Tuning a minibinder against a Rickettsiales DUF6980 protein

The target is a DUF6980 domain-containing protein from Rickettsiales: MSNQKNNSIKYCCEHMEGVLDKYKVLSYSDAGRCYAIDLLIGANKELYYCPWCGTKLPKSLDIKWMQVLREEYGIKDPIFDDADKVPPEFHTDEWWKKRGL

The starting design is a helical minibinder of 92 residues: NSEALSAALKPLAKKLSSGLVEEMLKSEELRREFLEELKAVAKKFGLSPKEALEELYEKMKSAREKGGGDVMPKPEKLRVLQIIFKMIKEEQ

Folding the sequences together gives this model.
Amino acid sequence: MSNQKNNSIKYCCEHMEGVLDKYKVLSYSDAGRCYAIDLLIGANKELYYCPWCGTKLPKSLDIKWMQVLREEYGIKDPIFDDADKVPPEFHTDEWWKKRGL
Amino acid sequence: NSEALSAALKPLAKKLSSGLVEEMLKSEELRREFLEELKAVAKKFGLSPKEALEELYEKMKSAREKGGGDVMPKPEKLRVLQIIFKMIKEEQ
């Protein structure tokens, strides 16, 4: 805690900040490090670039998140059966910041 | 078949869209209604409620059109699914 920086470079521009904070159709996942548009069918589509300022957005870590939990913690079903076993840092950006991702 | 199941799960997935998911988190009544609809789909397709919930998660994770990356549902949606899973376990 005292040795970690919890700063998120989440907002590449004022437009992204306004859309993420005000409108629900665009979202950011701290744990997955992912910007996404919510589709009408309830799923998400990843953004790769900010449509306003053009900044290249980081690639999502959703697959890595699952992989690390499986391979390093032996957690095979982190969404349902093993959800209570997921370390708290994996619900925030701490797990990937610690790893230099 | 897989397409029929996907179509049957679509109304449930829409209840977890942005703007609606926060109400699902706040309202136990809405979550109970969701669970009853999920069970109805499960029964129609010969699935357990847990299996139907897992299929819904996969549908929400893999909303394919052209080329998009696979993306986990956002945290609020996952939390609803996890609460529903706990409700399923409590009934067993």

The site has a greasy side and a polar side. The target's Ile79 and Phe80 sit in a loop against binder helices 4 and 5. Its Lys24, Asp38 and the stretch from Gly42 to Glu46 offer charges and hydrogen bonds to helix 2, helix 5 and the binder loop leading into helix 5.

All structures and changes in binding described here are computed, not measured. Each variant is made from the best design so far, called the reference, and compared with it.

We begin with K77Q+I83L, in helix 5. Lys77 forms a salt bridge with the target's Asp38 and a hydrogen bond to its Gly42 backbone, while Ile83 has no lasting contact. Set against the reference, this variant is predicted to be a roughly equivalent binder, and is not kept. Gln77 holds on to target Gly42 and adds a bond to Asn44, which may offset the lost salt bridge.

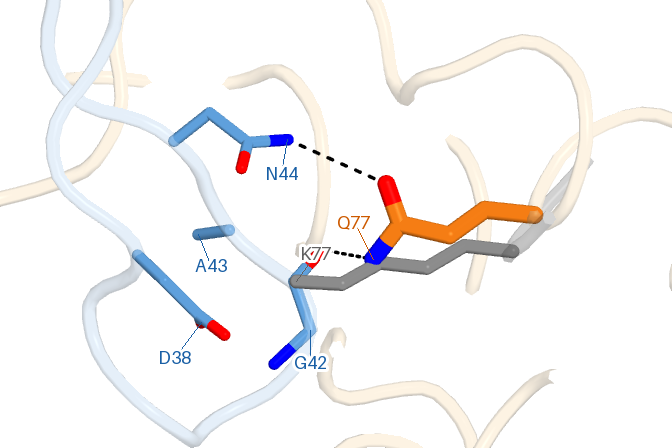
K77Q, with the old side chain in gray, the new one in orange, and target Asp38, Gly42 and Asn44 in blue. These views use one predicted model apiece and draw its polar contacts as dashes; the text follows the consensus of the predictions, so the two can differ.

Y57W+P75D changes a helix 4 tyrosine lying against the target's Ile79 and Phe80, and a helix 5 proline grazing its Ser29. With these mutations, the complex is expected to form about as readily, so the reference stands. Trp57 covers the same pair and Asp75 finds no partner, suggesting that a larger ring adds little.

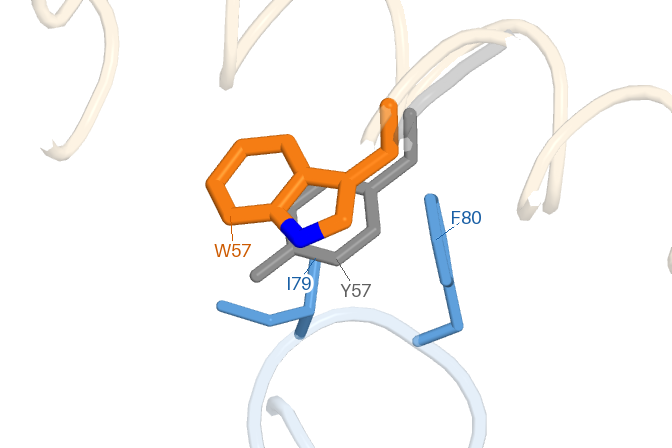
Y57W beside target Ile79 and Phe80.

In A13G+K74R+K77L+Q82M, both lysines pair with the target's Asp38, Ala13 brushes its Ile41 and Gly42, and Gln82 bonds to its Ile79 backbone. The computed result is far weaker binding. No reliable pose emerges, so contacts cannot explain it, though leucine and methionine lack the polar groups they replace.

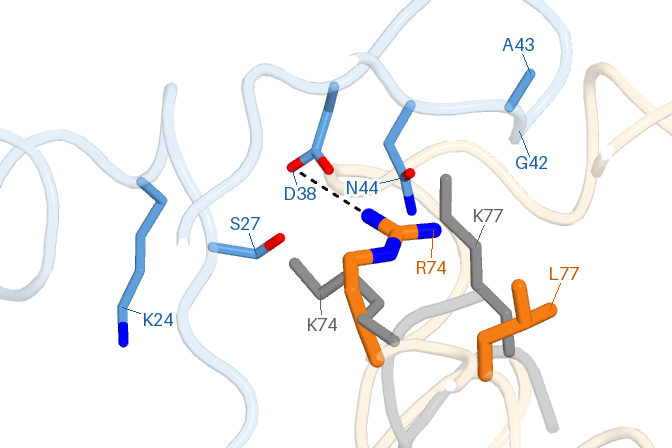
K74R and K77L near target Ser27, Asp38 and Gly42.

A63T+K74S alters Ala63 in helix 4, which rests on the target's Ala43, and loop residue Lys74, which reaches its Ser27 and Asp38. Predicted binding is far stronger, and this variant becomes the reference. Neither new side chain does much directly, but the binder shifts, and its Gly68 and Asp70 gain backbone hydrogen bonds to target Lys45 and Asn44. Removing the long lysine may let the loop settle along that strand, although the two mutations are not separated.

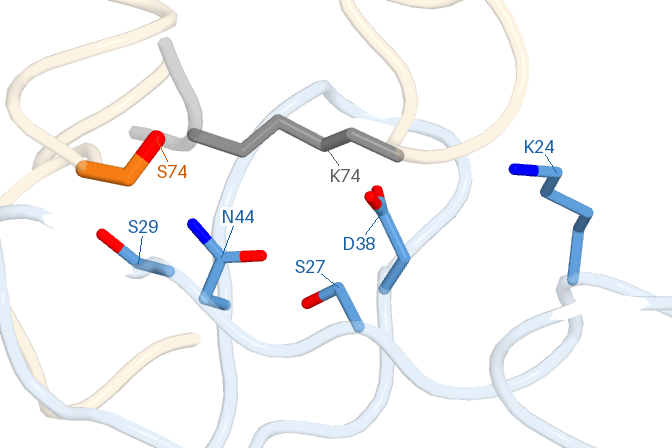
K74S among target Ser27, Ser29, Asp38 and Asn44.

Next is E22D+E76D+L81Y+F85Q. Glu22 has no steady partner. In helix 5, Glu76 hydrogen-bonds to the target's Ser29 and the backbone of its Asp30 and Ala31, while Leu81 and Phe85 cover its Ile79 and Phe80. The variant is modelled as a much weaker binder than the reference. Asp22 gains a salt bridge to target Lys24, and Tyr81 and Gln85 touch target Phe80, but Asp76 loses its bonds, perhaps because it is a carbon shorter.

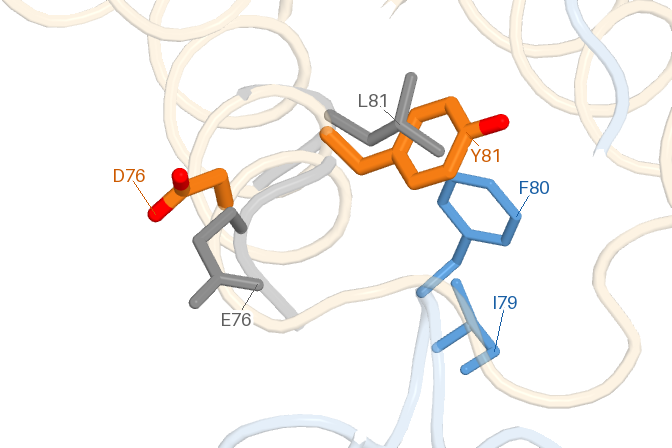
E76D and L81Y with target Ile79 and Phe80, the old binder laid onto the new pose.

D70N+E76D changes that same glutamate and the loop's Asp70, which bonds to the backbone of target Asn44 and Glu46 and pairs with Lys45. The complex is predicted to form less readily. Asn70 only grazes target Ile63, and Asp76 is unengaged. Losing the charge at position 70 plausibly helps loosen the loop from the strand.

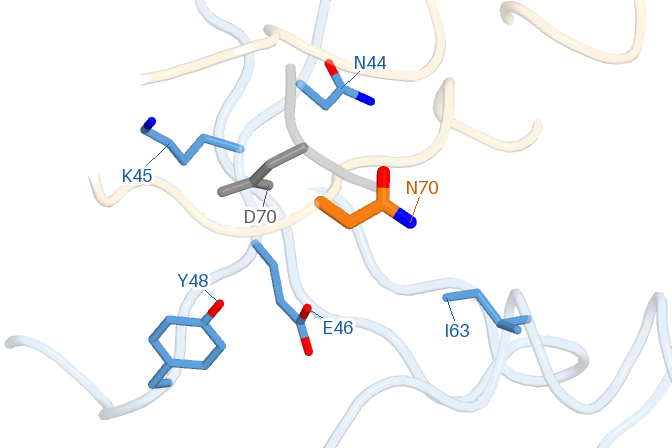
D70N with target Asn44, Lys45, Glu46 and Ile63.

K59G+S62A+L78N+L81R replaces two helix 4 residues that skim the target's Ile41 and Ala43, and two leucines on its Ile79, with Leu78 also meeting its Trp65. The calculation gives much weaker binding. There is no dependable pose to inspect, but polar side chains probably suit this greasy patch poorly, and glycine may destabilize the helix.

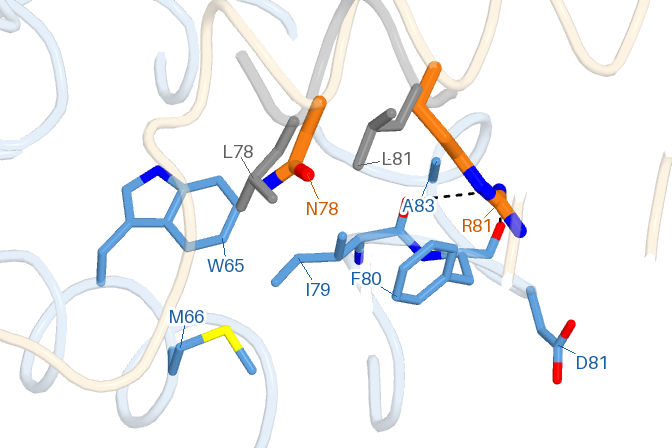
L78N and L81R near target Trp65, Ile79 and Phe80.

In S18K+P73E, Ser18 of helix 2 touches the target's Ser27 and hydrogen-bonds to its Asp38, while the loop's Pro73 just reaches its Asn44. Binding afterward is predicted to be far weaker. Lys18 meets target Lys24 but keeps only the backbone bond to Asp38, Glu73 stays marginal, and the loop loses backbone bonds to the strand. The proline may have been holding the loop in shape.

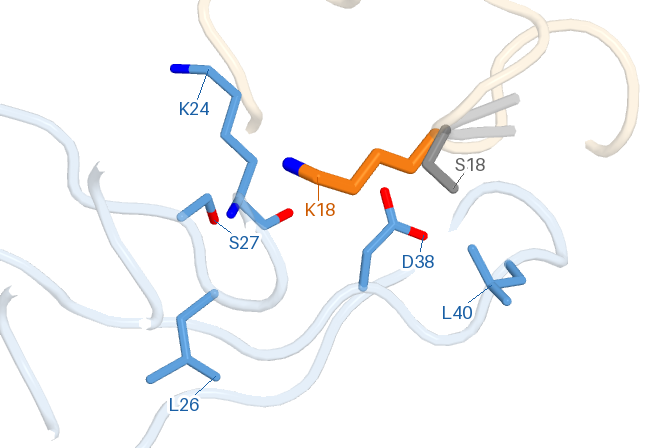
S18K near target Lys24 and Asp38, the old binder laid onto the new pose.

S18A+G68L+E76H+L78F involves Ser18's bonds to target Asp38, Gly68's to target Lys45, Glu76's around target Ser29, and Leu78's packing against target Trp65 and Ile79. Compared with the reference, this is a weaker binder in the model. Leu68 and His76 make no lasting contact, and Phe78 keeps only target Ile79, so several losses probably add up.

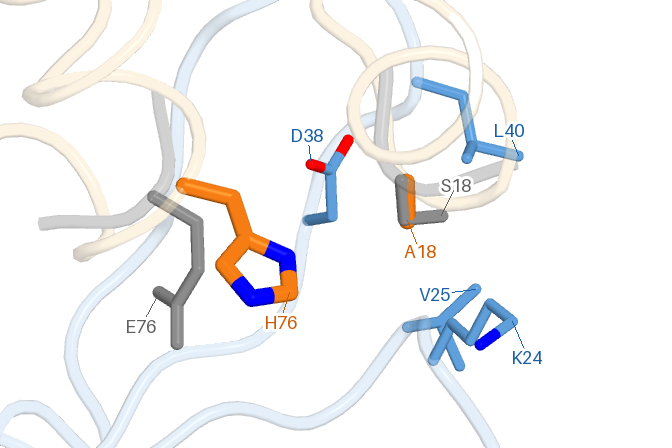
S18A and E76H with target Lys24, Val25 and Asp38, the old binder laid onto the new pose.

V71K+M72Y+K77L+R79S spans the loop and helix 5. Val71 nestles among the target's Cys34, Asn44, Glu46 and Asp62, Met72 meets its Asp62, Lys77 bonds to its Asp38, Gly42 and Asn44, and Arg79 leans on its His91. The complex is expected to form less readily. Tyr72 gains contacts, but these apparently cannot make up for Lys71 leaving the valine's niche and Leu77 and Ser79 disengaging.

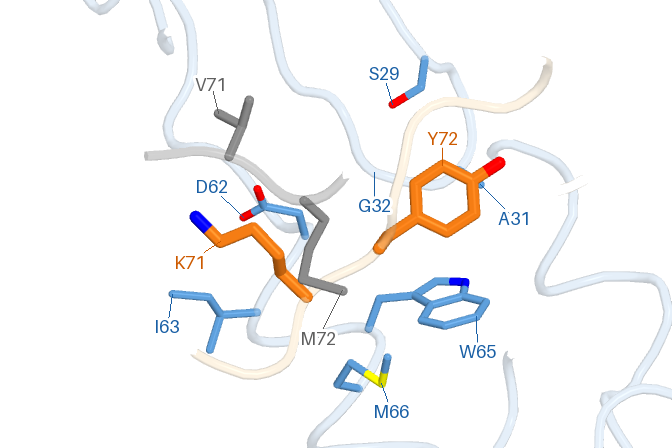
M72Y and V71K near target Asp62, Ile63 and Trp65, the old binder laid onto the new pose.

K10A+T63A+K77Q+M87Q also changes Lys77 with its bonds to target Asp38, Gly42 and Asn44. Lys10 merely brushes target Leu40, and Thr63 and Met87 have no steady partner. The computed result is tighter binding, making this the new reference. Gln77 keeps the bonds to target Gly42 and Asn44, which also gain bonds from the binder's Ala13 and Ser18. The salt bridge looks dispensable, but K77Q brought no gain in its earlier pairing and cannot take the credit alone.

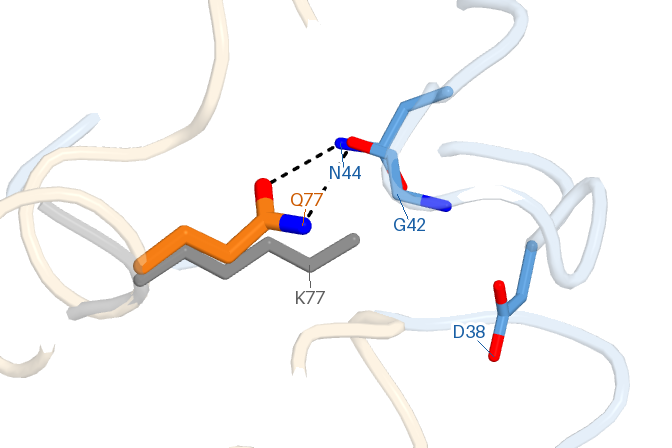
K77Q with target Asp38, Gly42 and Asn44.

Y57K+S74Q+E76D+Q77K changes Tyr57 on the target's Ile79 and Phe80, Ser74 and Glu76 by its Ser29, and Gln77 at its Gly42 and Asn44. Modelled binding is much weaker. Gln74 bonds to target Ser27 and Lys77 regains the salt bridge, but Lys57 loses target Ile79 and Asp76 comes free. Those losses seem to outweigh the added polar contacts.

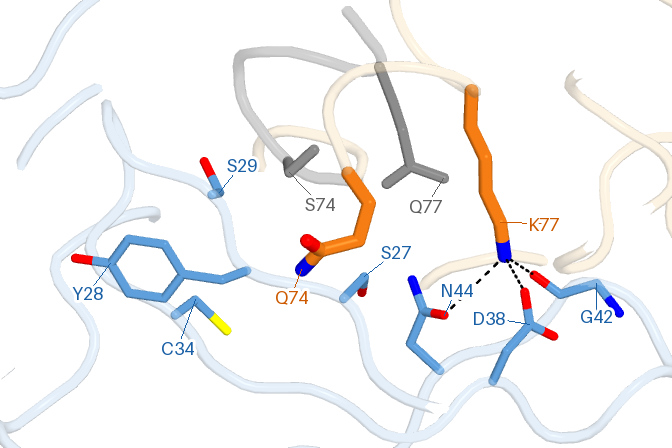
S74Q and Q77K near target Ser27, Asp38 and Asn44.

In E22A+M72Q+E76Y+L81E, the old residues respectively graze target Lys24, hold target Asp62, bond around target Ser29 and cover target Ile79. The variant is predicted to be a far weaker binder than the reference. Its pose is too uncertain to read, though a charge facing isoleucine and a bulky ring replacing Glu76 are both plausible causes.

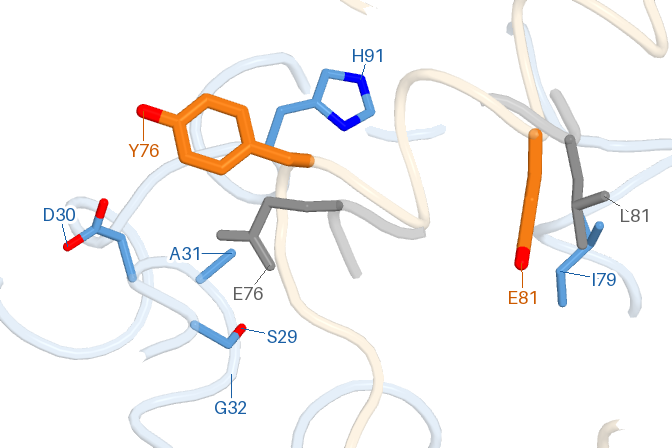
E76Y and L81E near target Ser29 and Ile79, the variant laid onto the earlier design's pose.

E54D+Q77L changes Glu54 of helix 4, which lies against the target's Phe80, and Gln77, bonded to its Gly42 and Asn44. With this pair, the complex is expected to form far less readily. Asp54 hardly reaches the ring, and Leu77 has no stable contact. Leucine's side chain cannot hydrogen-bond, which likely contributes here and in the earlier Leu77 variants.

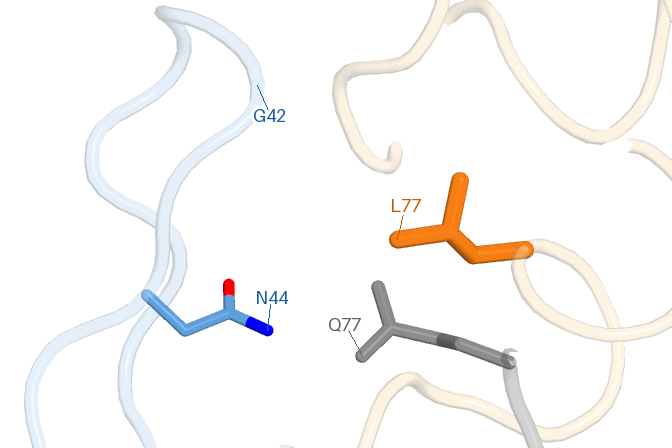
Q77L beside target Gly42 and Asn44.

Q82E+F85W lies in helix 5, where Gln82 bonds to the target's Pro78 backbone and touches its Ile79 and Ala83, and Phe85 meets its Phe80. The calculation gives far weaker binding. Glu82 keeps the packing but loses the bond, as expected of a carboxylate with no hydrogen to donate. Trp85 still engages target Phe80 while the binder's Tyr57 loses it, possibly through crowding.

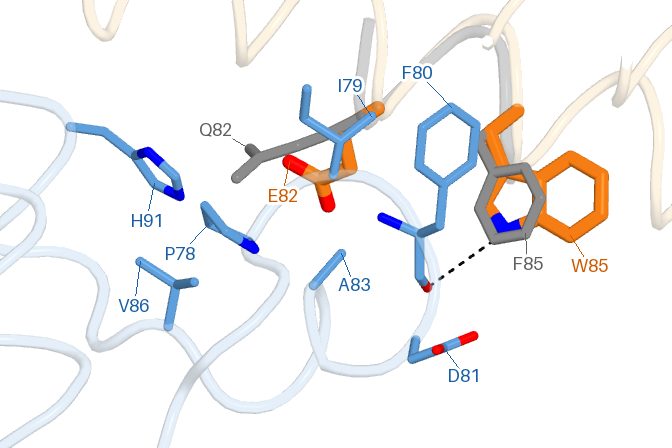
Q82E and F85W with target Pro78, Ile79, Phe80 and Ala83.

G69Y+Q82L changes the same glutamine and a loop glycine that skims target Leu39 and Ala43 to Lys45. Predicted binding is much weaker. Both new side chains make only glancing contact, and the pose moves. Position 82 again loses its bond to target Pro78, and the loop may also miss glycine's flexibility.

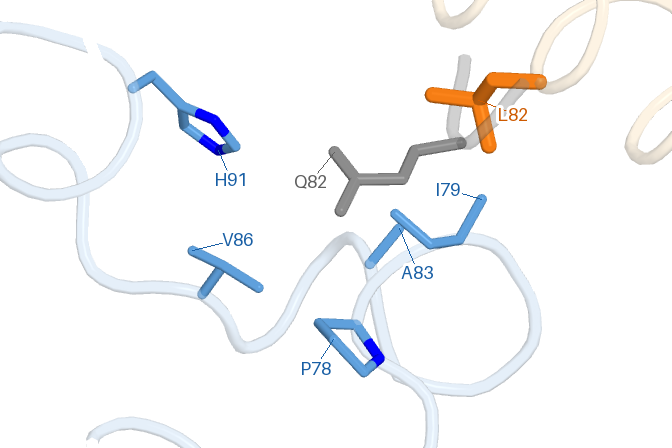
Q82L near target Pro78, Ile79 and Ala83.

E76Q+F85L replaces the glutamate bonded to target Ser29, Asp30 and Ala31, and the ring on target Phe80. Against the reference, the variant is computed to be a far weaker binder. Leu85 still packs, but Gln76 loses its hold. Since glutamine is about as long as glutamate, the carboxylate probably matters as well as the reach.

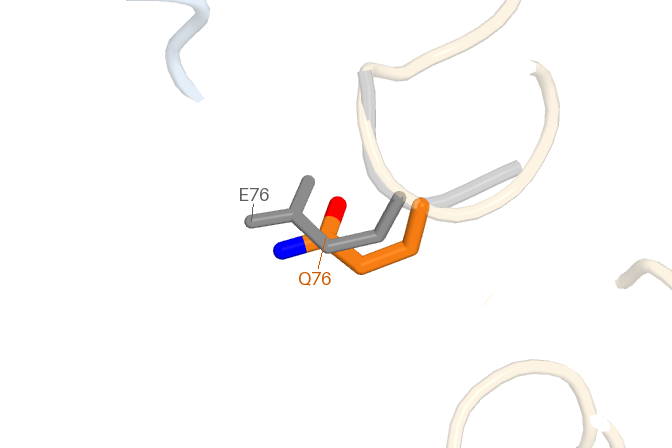
E76Q, the old binder laid onto the new pose, with no target residue close enough to draw.

In E22I+F85M, Glu22 lightly touches the target's Lys24 and Phe85 sits on its Phe80. The complex is predicted to form less readily. Ile22 has no partner and Met85 stays on target Phe80, so the contacts explain little. A flexible chain may fit there less well than a ring.

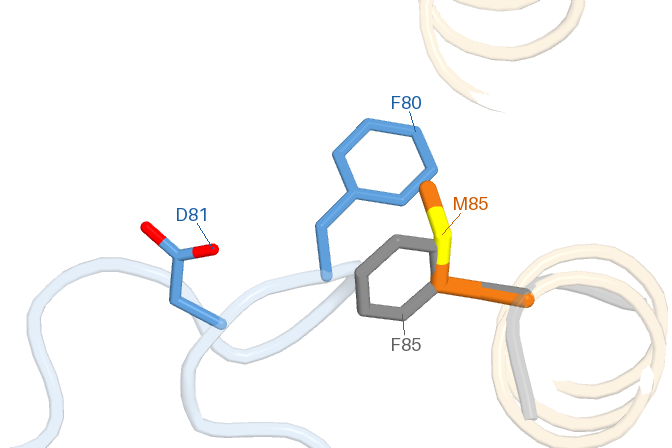
F85M beside target Phe80 and Asp81.

Y57S+E76D+Q77E+L78V changes Tyr57 and Leu78, both on target Ile79, and Glu76 and Gln77, bonded around target Ser29 and Gly42. The computed outcome is much weaker binding. Val78 still packs, but Ser57 scarcely reaches the patch, Asp76 keeps only the bond to target Ser29, and Glu77 disengages, perhaps repelled by target Asp38.

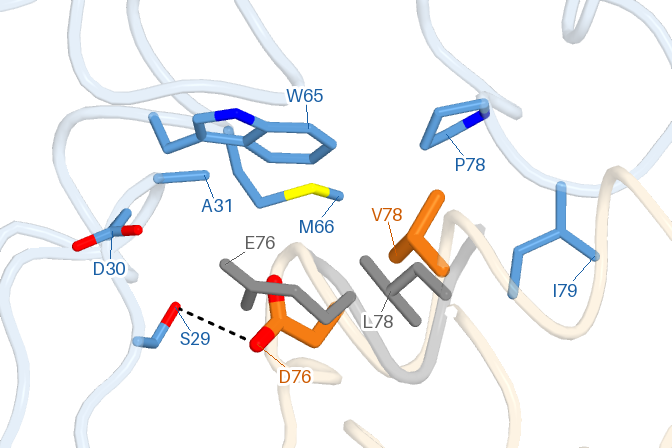
E76D and L78V with target Ser29, Trp65, Pro78 and Ile79.

The best design overall comes from K10A+T63A+K77Q+M87Q: NSEALSAALAPLAKKLSSGLVEEMLKSEELRREFLEELKAVAKKFGLSPKEALEELYEKMKSAREKGGGDVMPSPEQLRVLQIIFKQIKEEQ

With position 63 back to alanine, it differs from the start by K10A+K74S+K77Q+M87Q. It is predicted to bind far more strongly, with a confidently modelled interface.

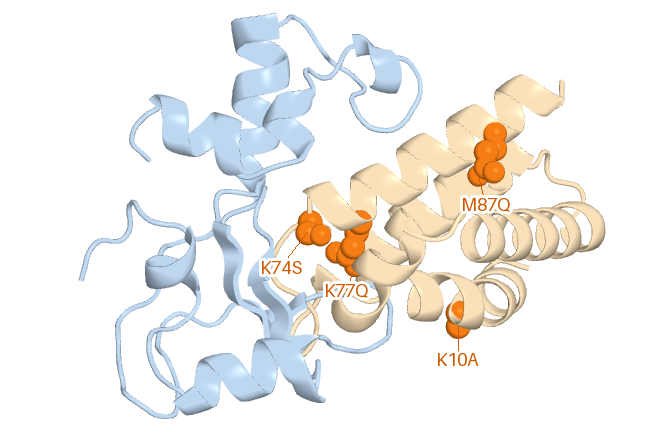
The final complex, with the target in pale blue, the binder in pale orange and side chains that differ from the start as orange spheres.

What does this target want? Mutations always come in groups here, so each position's role is an inference. The predictions favor hydrophobic cover for the target's Trp65, Ile79 and Phe80, supplied by an aromatic ring at binder position 57, leucines at 78 and 81, and phenylalanine at 85. They also favor a binder loop lying along target Asn44 to Glu46, with glycines at 68 and 69, aspartate at 70, valine at 71 and a small serine at 74.

On helix 5, the favored polar residues are those that reach the target's backbone: glutamate at 76 for its Asp30 and Ala31, a donor such as glutamine or lysine at 77 for its Gly42, and glutamine at 82 for its Pro78. The predictions argue against shortening or neutralizing the binder's Glu76, placing leucine or glutamate at 77 or 82, and putting polar residues in place of the hydrophobic cover. Salt bridges alone are a poor guide, since the best design gives up both of the original ones to the target's Asp38.